Designing a minibinder against a copper-containing nitrite reductase

The target is a bacterial copper-containing nitrite reductase, or possibly just one domain of it. The site combines a short helical stretch with neighbouring loops, which a 69-residue minibinder meets mainly through its second and third helices.

Target sequence: MPEGAAIRVADEPQGVALTAKSKADRIVLGAAVYKTNCVACHQPGGVGIPQAFPPLAKSDFLNADKIRAIKIVTGGLQGDVTVNGQDFNGVMPAWSLNDEDIANVLTFIYNSWGNSKDEVTPDEVKTHRVAADKQ

Starting binder: MSLRELRRITRELFRLIRRYARVDPDYAESYRNTVRLIVRMVRRHPEMIRRAYRIFRIFRDILREKLAQ

This is the structural model for those sequences.
Amino acid sequence: MPEGAAIRVADEPQGVALTAKSKADRIVLGAAVYKTNCVACHQPGGVGIPQAFPPLAKSDFLNADKIRAIKIVTGGLQGDVTVNGQDFNGVMPAWSLNDEDIANVLTFIYNSWGNSKDEVTPDEVKTHRVAADKQ
Amino acid sequence: MSLRELRRITRELFRLIRRYARVDPDYAESYRNTVRLIVRMVRRHPEMIRRAYRIFRIFRDILREKLAQ
Repeated sequence: MPEGAAIRVADEPQGVALTAKSKADRIVLGAAVYKTNCVACHQPGGVGIPQAFPPLAKSDFLNADKIRAIKIVTGGLQGDVTVNGQDFNGVMPAWSLNDEDIANVLTFIYNSWGNSKDEVTPDEVKTHRVAADKQ
Repeated sequence: MSLRELRRITRELFRLIRRYARVDPDYAESYRNTVRLIVRMVRRHPEMIRRAYRIFRIFRDILREKLAQ
């Protein structure tokens, strides 16, 4: 066996970082979360589905209040919402994603499609998430 | 609209999602996760059955179109 050939120790155990170390890391990890969780409703490009699911791209609603975004992802949204002057009457279910995944996906969304470029951290998610029994 | 109708379209959706998973497993996973959570939401909020059914028809149409390509 070559020394270290089974694994490249110098290439490194730290290459398995599942926790974001920077905003750029959150964006990359958040893109994966978006693709496996959010895209059915909000679609590629964050364009939503007319009358059912609002756009995330250039969303006045999203960009006005990141704390509200945390509460909607964790607690759901069943009422009607107006985004960029248009009404949407679908539903957003409450997601049981962990604080890191929510921070990553919201950071990805805020840094995509002409949005505000905010960052969301796991501590902000922990502070503001809706408890599962209150949903 | 009834819980029976919602369950029937849900079963159809899971069949379509399973087929689509062979084409794009990540997008199929998004549909699977979303359908599961909406069903859970309807159990807690049965007044939302009509909205859930409408959304599931949208998902069915999207998945049928993708599988026809």

All structures and changes in binding described here are computed predictions, unconfirmed by measurement. Each round makes replacements in the template, meaning the best design so far.

Round 1. Asp26Leu + Arg51His + Phe59Val. In helix 2, Asp26 forms a salt bridge with target Lys35. In helix 3, Arg51 bonds to target Asp80 and the loop backbone, and Phe59 rests against target Cys41 and Phe53. By the model's reckoning, this variant is a far weaker binder than the template. It has no reliable placement, perhaps because charge pairing and aromatic bulk disappear together.

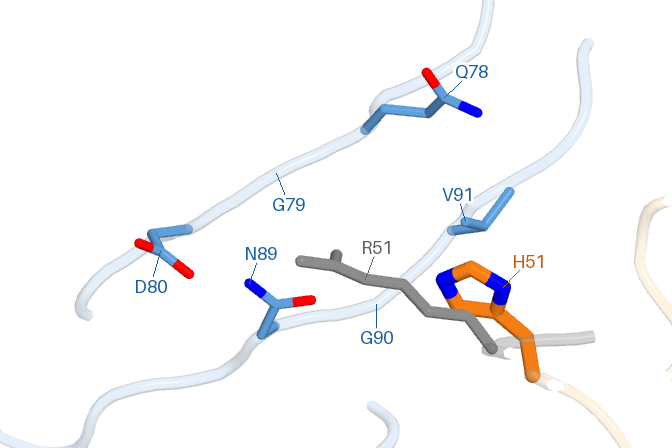
Arg51His near target Gln78, Asp80 and Asn89, with the old side chain gray, the new one orange and target residues blue. These views use one predicted model apiece and draw its polar contacts as dashes; the text goes by what most predictions agree on, which may be fewer bonds.

Round 2. Met48Ala + Arg54His + Ile55Met, all in helix 3. Met48 lies against target Gln78 and Val91, Arg54 hydrogen-bonds to target Asn89, and Ile55 meets target Phe53, Gly90 and Val91. The predicted interface becomes neither appreciably stronger nor weaker, so the template stays. Ala48 and His54 make no lasting contact, while Met55 still covers Phe53 and Val91, suggesting that the lost contacts are dispensable.

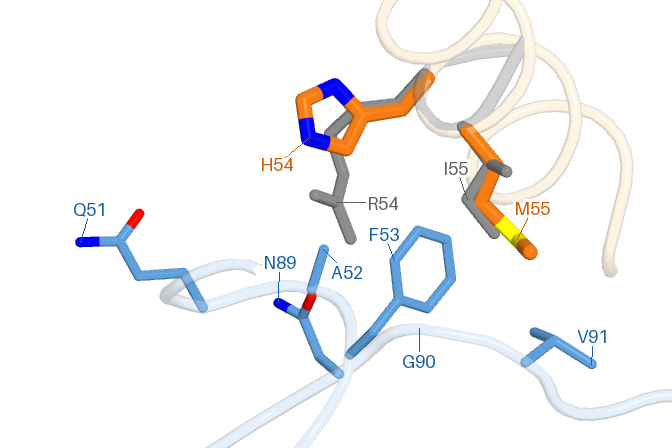
Ile55Met and Arg54His near target Phe53, Asn89 and Val91.

Round 3. Tyr27Glu + Met48Leu + Ile62Gln. Tyr27, in helix 2, touches target Lys35, Val39 and Pro44, Met48 meets target Gln78 and Val91, and Ile62, in helix 3, grazes target Gln43 and Ile49. According to the structural model, these replacements increase binding, and the variant becomes the template. Glu27 retains only Val39, Leu48 keeps both partners, and Gln62 remains peripheral. Binder Asp24 takes over the Lys35 salt bridge from Asp26. Extra negative charge near that lysine may help, though no replacement is tested alone.

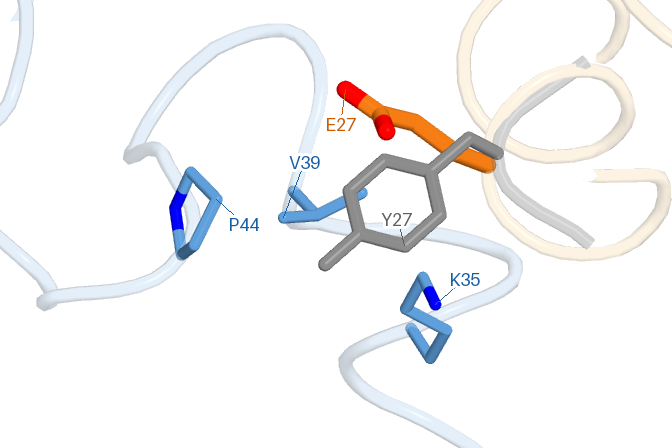
Tyr27Glu near target Lys35, Val39 and Pro44.

Round 4. Glu27Asp + Asn33Ser + Ile58Met. Glu27 touches target Val39. Asn33, in helix 2, hydrogen-bonds to target Thr36 and Asn37 and lies against Trp95, while Ile58, in helix 3, meets target Ile49. The model rates this variant a much weaker binder than the template and cannot place it with confidence. Serine may be too short to reproduce the bonds of Asn33.

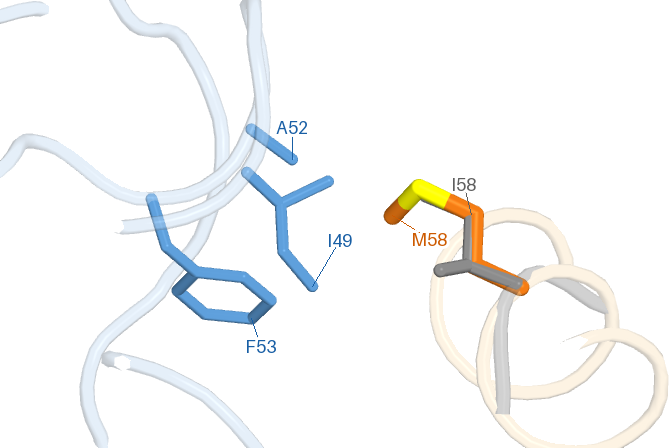
Ile58Met near target Ile49 and Phe53, with the variant laid onto the earlier design's pose.

Round 5. Thr34Trp + Arg51Phe + Ile55Glu. Thr34, in helix 2, brushes target Asn37, Ala40, Cys41 and Trp95. Arg51 bonds to the target loops, and Ile55 sits on target Phe53 and Val91. Under these replacements, the interface is expected to become far weaker. No dependable pose emerges. Tryptophan could crowd the helix contact, phenylalanine cannot donate side-chain hydrogen bonds, and glutamate brings charge to a nonpolar patch.

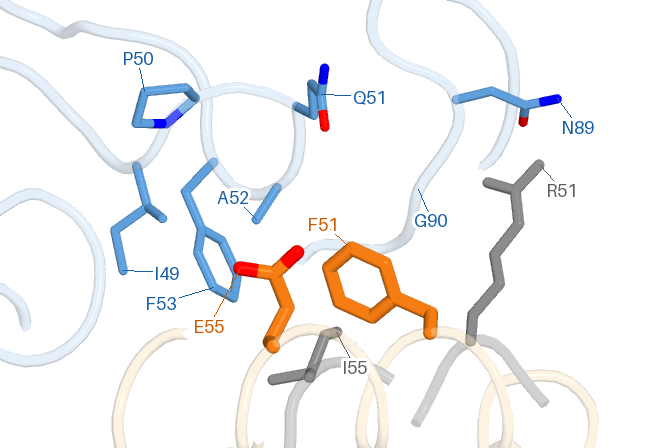
Arg51Phe and Ile55Glu near target Phe53, Asn89 and Gly90.

Round 6. Ile38Leu + Glu47Arg + Arg51Lys. Ile38, in helix 2, touches target Pro93, and Glu47, in helix 3, has no regular partner. Arg51 bonds to target Gln78, Asp80, Asn89 and Gly90. In the structural model, this combination increases binding and becomes the template. Leu38 stays on Pro93, Arg47 remains unengaged, and Lys51 bonds only to Asn89 while touching target Val91. Binder Arg54 switches to the backbone of target Gln51. More contacts vanish than appear, so they do not explain the gain.

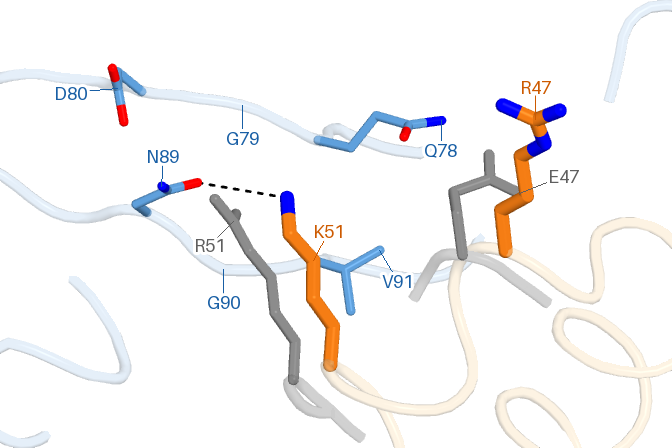
Arg51Lys and Glu47Arg near target Gln78, Asp80, Asn89 and Val91.

Round 7. Asp24Ser + Arg44Lys + Leu48Met. Asp24, in the loop before helix 2, pairs with target Lys35. Arg44, late in that helix, skims target Gln135, and Leu48 touches target Gln78. By the model's estimate, the variant is a weaker binder than the template. Ser24 and Lys44 lose their partners, although Met48 adds target Val91. The missing salt bridge is a plausible cause.

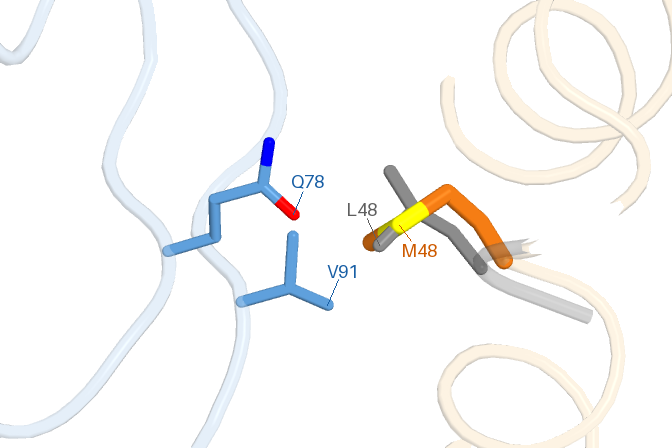
Leu48Met near target Gln78 and Val91.

Round 8. Glu27Tyr + Lys51Arg + Gln62Ile, each restoring a starting residue. Glu27 meets target Val39, Lys51 meets target Asn89 and Val91, and Gln62 grazes target Ala40, Gln43 and Ile49. The modelled interface becomes weaker. Tyr27 regains target Pro44 and Ile62 stays marginal, but Arg51 touches Val91 without recovering its former bonds. The bridge to target Lys35 returns from Asp24 to Asp26. As in round 3, the arrangement with Glu27 and Gln62 seems preferable.

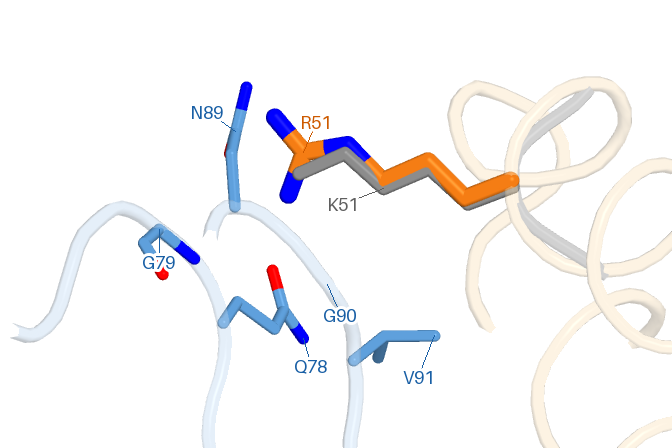
Lys51Arg near target Gln78, Asn89 and Val91.

Round 9. Asp24Asn + Ser30His. Asp24 pairs with target Lys35. Ser30, in helix 2, nestles against the target helix and hydrogen-bonds to the backbone of Thr36, Asn37, Val39 and Ala40. According to the structural model, the pair sharply decreases binding. The pose becomes uncertain. Histidine probably cannot fit where serine does, and asparagine removes the charge facing Lys35.

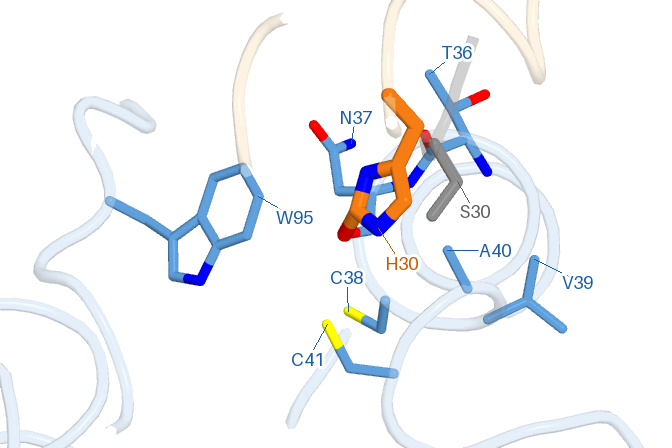
Ser30His near target Thr36, Asn37, Val39 and Ala40.

Round 10. Leu37Lys + Arg40Glu + Arg54Met. In helix 2, Leu37 covers target Pro93 and Trp95, while Arg40 has no steady partner. Arg54 bonds to the backbone of target Gln51. The variant is computed to be a far weaker binder than the template. Lys37 retains both contacts, Glu40 and Met54 make none that last, and binder Ser30 and Met41 gain some. Putting a charge against the nonpolar proline and tryptophan rings may outweigh those additions.

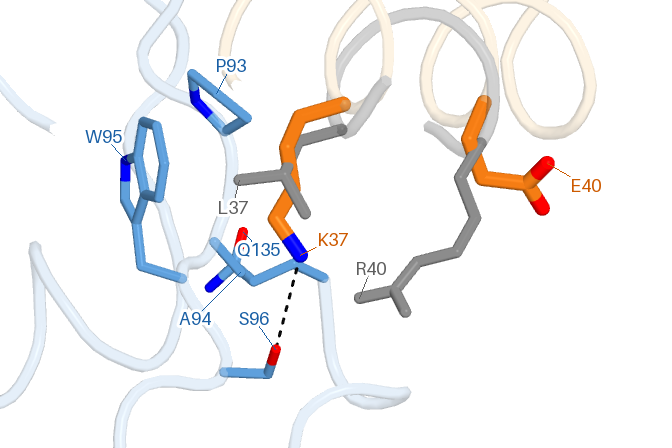
Leu37Lys and Arg40Glu near target Pro93, Trp95 and Gln135.

Round 11. Glu29Ala + Met41Leu, both in helix 2. Glu29 lies against target Thr36, and Met41 against target Val91. Under these replacements, the predicted interface becomes stronger, and the variant is the new template. Ala29 only brushes Thr36, Leu41 meets target Gln135, and binder Arg44 gains a hydrogen bond to that residue's backbone. This engagement of the target's C-terminal end may help, as may alanine's preference for helices.

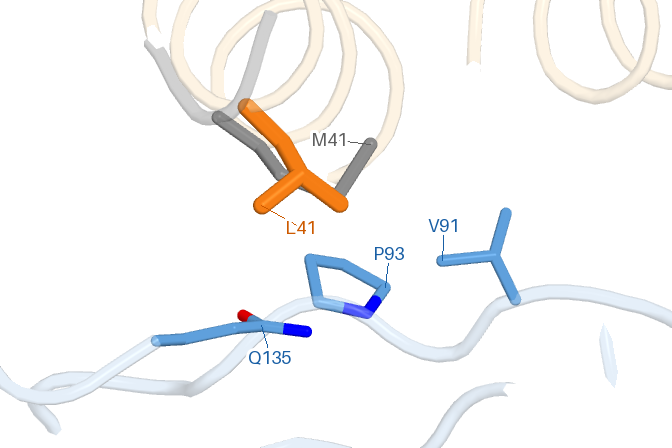
Met41Leu near target Val91, Pro93 and Gln135.

Round 12. Ala29Gly + Thr34Asp + Arg44Glu. Ala29 skims target Thr36, Thr34 sits lightly against the target helix and Trp95, and Arg44 bonds to the backbone of target Asp133 and Gln135. The structural model has these replacements greatly decreasing binding. It finds no trustworthy pose. Glycine may loosen helix 2, aspartate may be poorly solvated at position 34, and glutamate cannot donate arginine's hydrogen bonds.

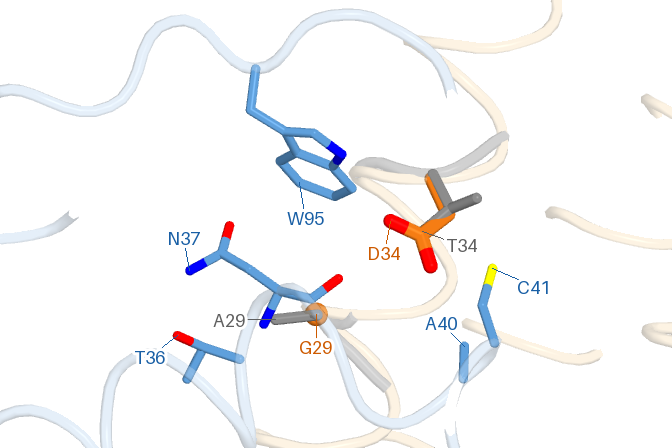
Thr34Asp and Ala29Gly near target Thr36, Asn37 and Trp95, with the variant laid onto the earlier design's pose.

Round 13. Leu41Arg + Phe59Tyr + Gln62Ile. Leu41 touches target Gln135, Phe59 covers target Ala40, Cys41 and Phe53, and Gln62 sits at the edge near target Gln43. By the model's reckoning, this is a much weaker binder than the template. Arg41 meets target Val91, and Ile62 stays peripheral. Tyr59 bonds to the Ala40 backbone but leaves Cys41 and Phe53. Binder Ser30 and Asn33 lose hydrogen bonds to the target helix, suggesting that the binder shifts out of register.

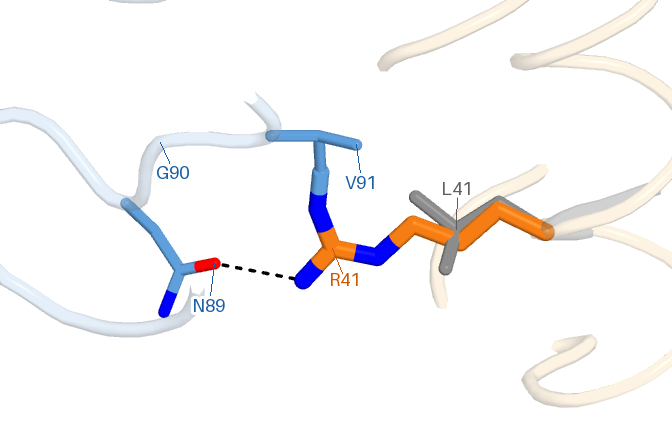
Leu41Arg near target Asn89, Gly90 and Val91, with the old binder laid onto the new pose.

Round 14. Asn33His + Leu37Met. Asn33 bonds to target Thr36 and Asn37 and touches Trp95, while Leu37 spans target Pro93 and Trp95. With this pair, the interface is predicted to become weaker. His33 preserves the asparagine's contacts, but Met37 reaches only Pro93. Poorer nonpolar cover of Trp95 is a likely reason.

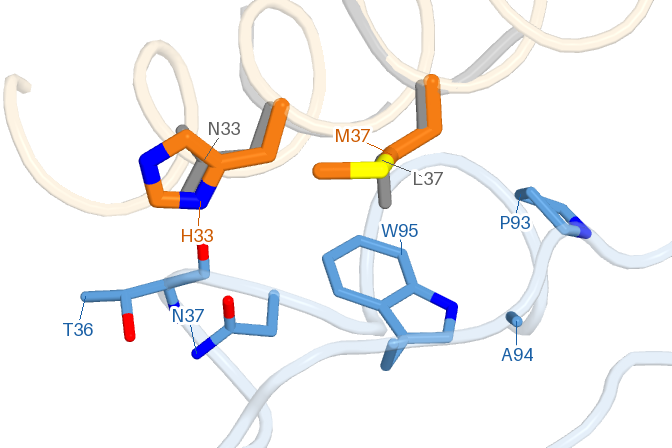
Asn33His and Leu37Met near target Thr36, Asn37, Pro93 and Trp95.

Round 15. Leu41Val + Ile55Gln. Leu41 contacts target Gln135, and Ile55 rests on target Phe53. According to the structural model, these replacements decrease binding. Val41 meets target Pro93 instead. Gln55 keeps Phe53, adds target Gly90 and Val91, and bonds to the Val91 backbone, while binder Lys51 loses its bond to target Asn89. The added contacts may not repay placing a polar amide on a nonpolar surface.

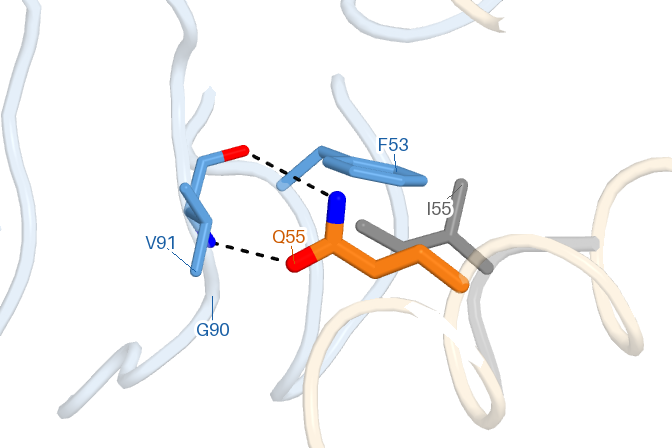
Ile55Gln near target Phe53, Gly90 and Val91.

Round 16. Glu27Gln + Ala29Tyr. Glu27 touches target Val39, and Ala29 grazes target Thr36. The model judges the variant a weaker binder than the template. Gln27 keeps Val39 and Tyr29 leans on Thr36, but binder Asn33 loses its bond to the Thr36 backbone. The ring may disturb that bond, and the lost negative charge may also matter.

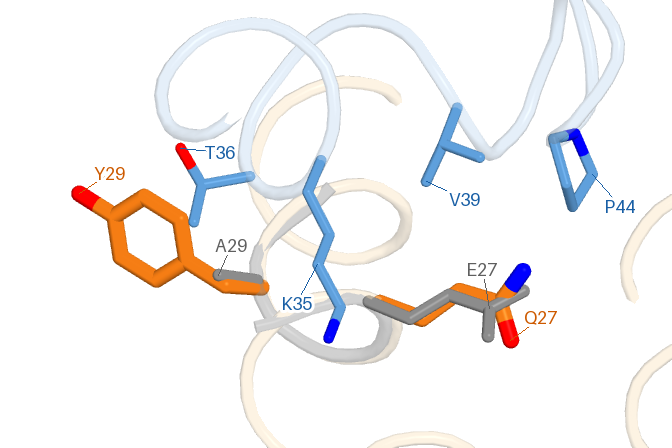
Ala29Tyr and Glu27Gln near target Lys35, Thr36 and Val39.

The best design is the template from round 11, predicted to bind far better than the start and with a confidently modelled interface. It carries Tyr27Glu + Glu29Ala + Ile38Leu + Met41Leu + Glu47Arg + Met48Leu + Arg51Lys + Ile62Gln.

Final binder: MSLRELRRITRELFRLIRRYARVDPDEAASYRNTVRLLVRLVRRHPRLIRKAYRIFRIFRDQLREKLAQ

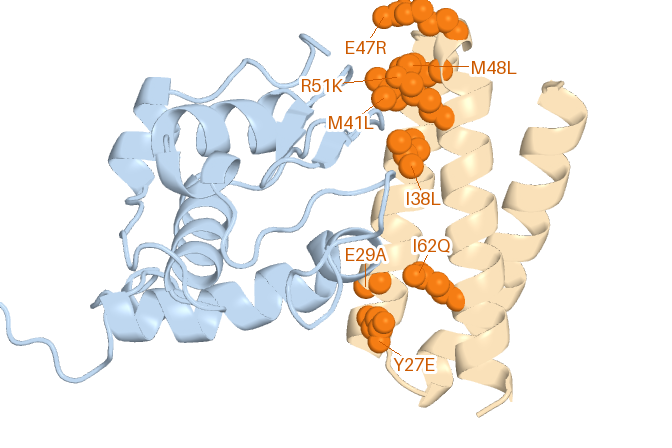
The final complex, with the target pale blue, the binder pale orange and side chains that differ from the start as orange spheres.

Because replacements come in groups, the preferences of individual positions remain inferences. Along the target helix, the predictions favor acidic binder residues at 24 and 27 near target Lys35, and a small alanine at 29. Binder Ser30 and Asn33 supply the close hydrogen bonds, with modestly sized, uncharged Thr34 alongside.

On the nonpolar surface, they favor binder Leu37 and Leu38 over target Pro93, with Leu37 also covering Trp95, and binder Ile55 and Phe59 against target Phe53. At the edges, they favor binder Leu41 and Arg44 toward target Gln135, and binder Lys51 toward target Asn89. Positions 48 and 54 appear more forgiving.

The predictions argue against bulk at binder positions 29, 30 and 34, charge at 34 or 37, polar groups at 55 or 59, and neutralizing Asp24. Extra contacts alone do not signal better predicted binding.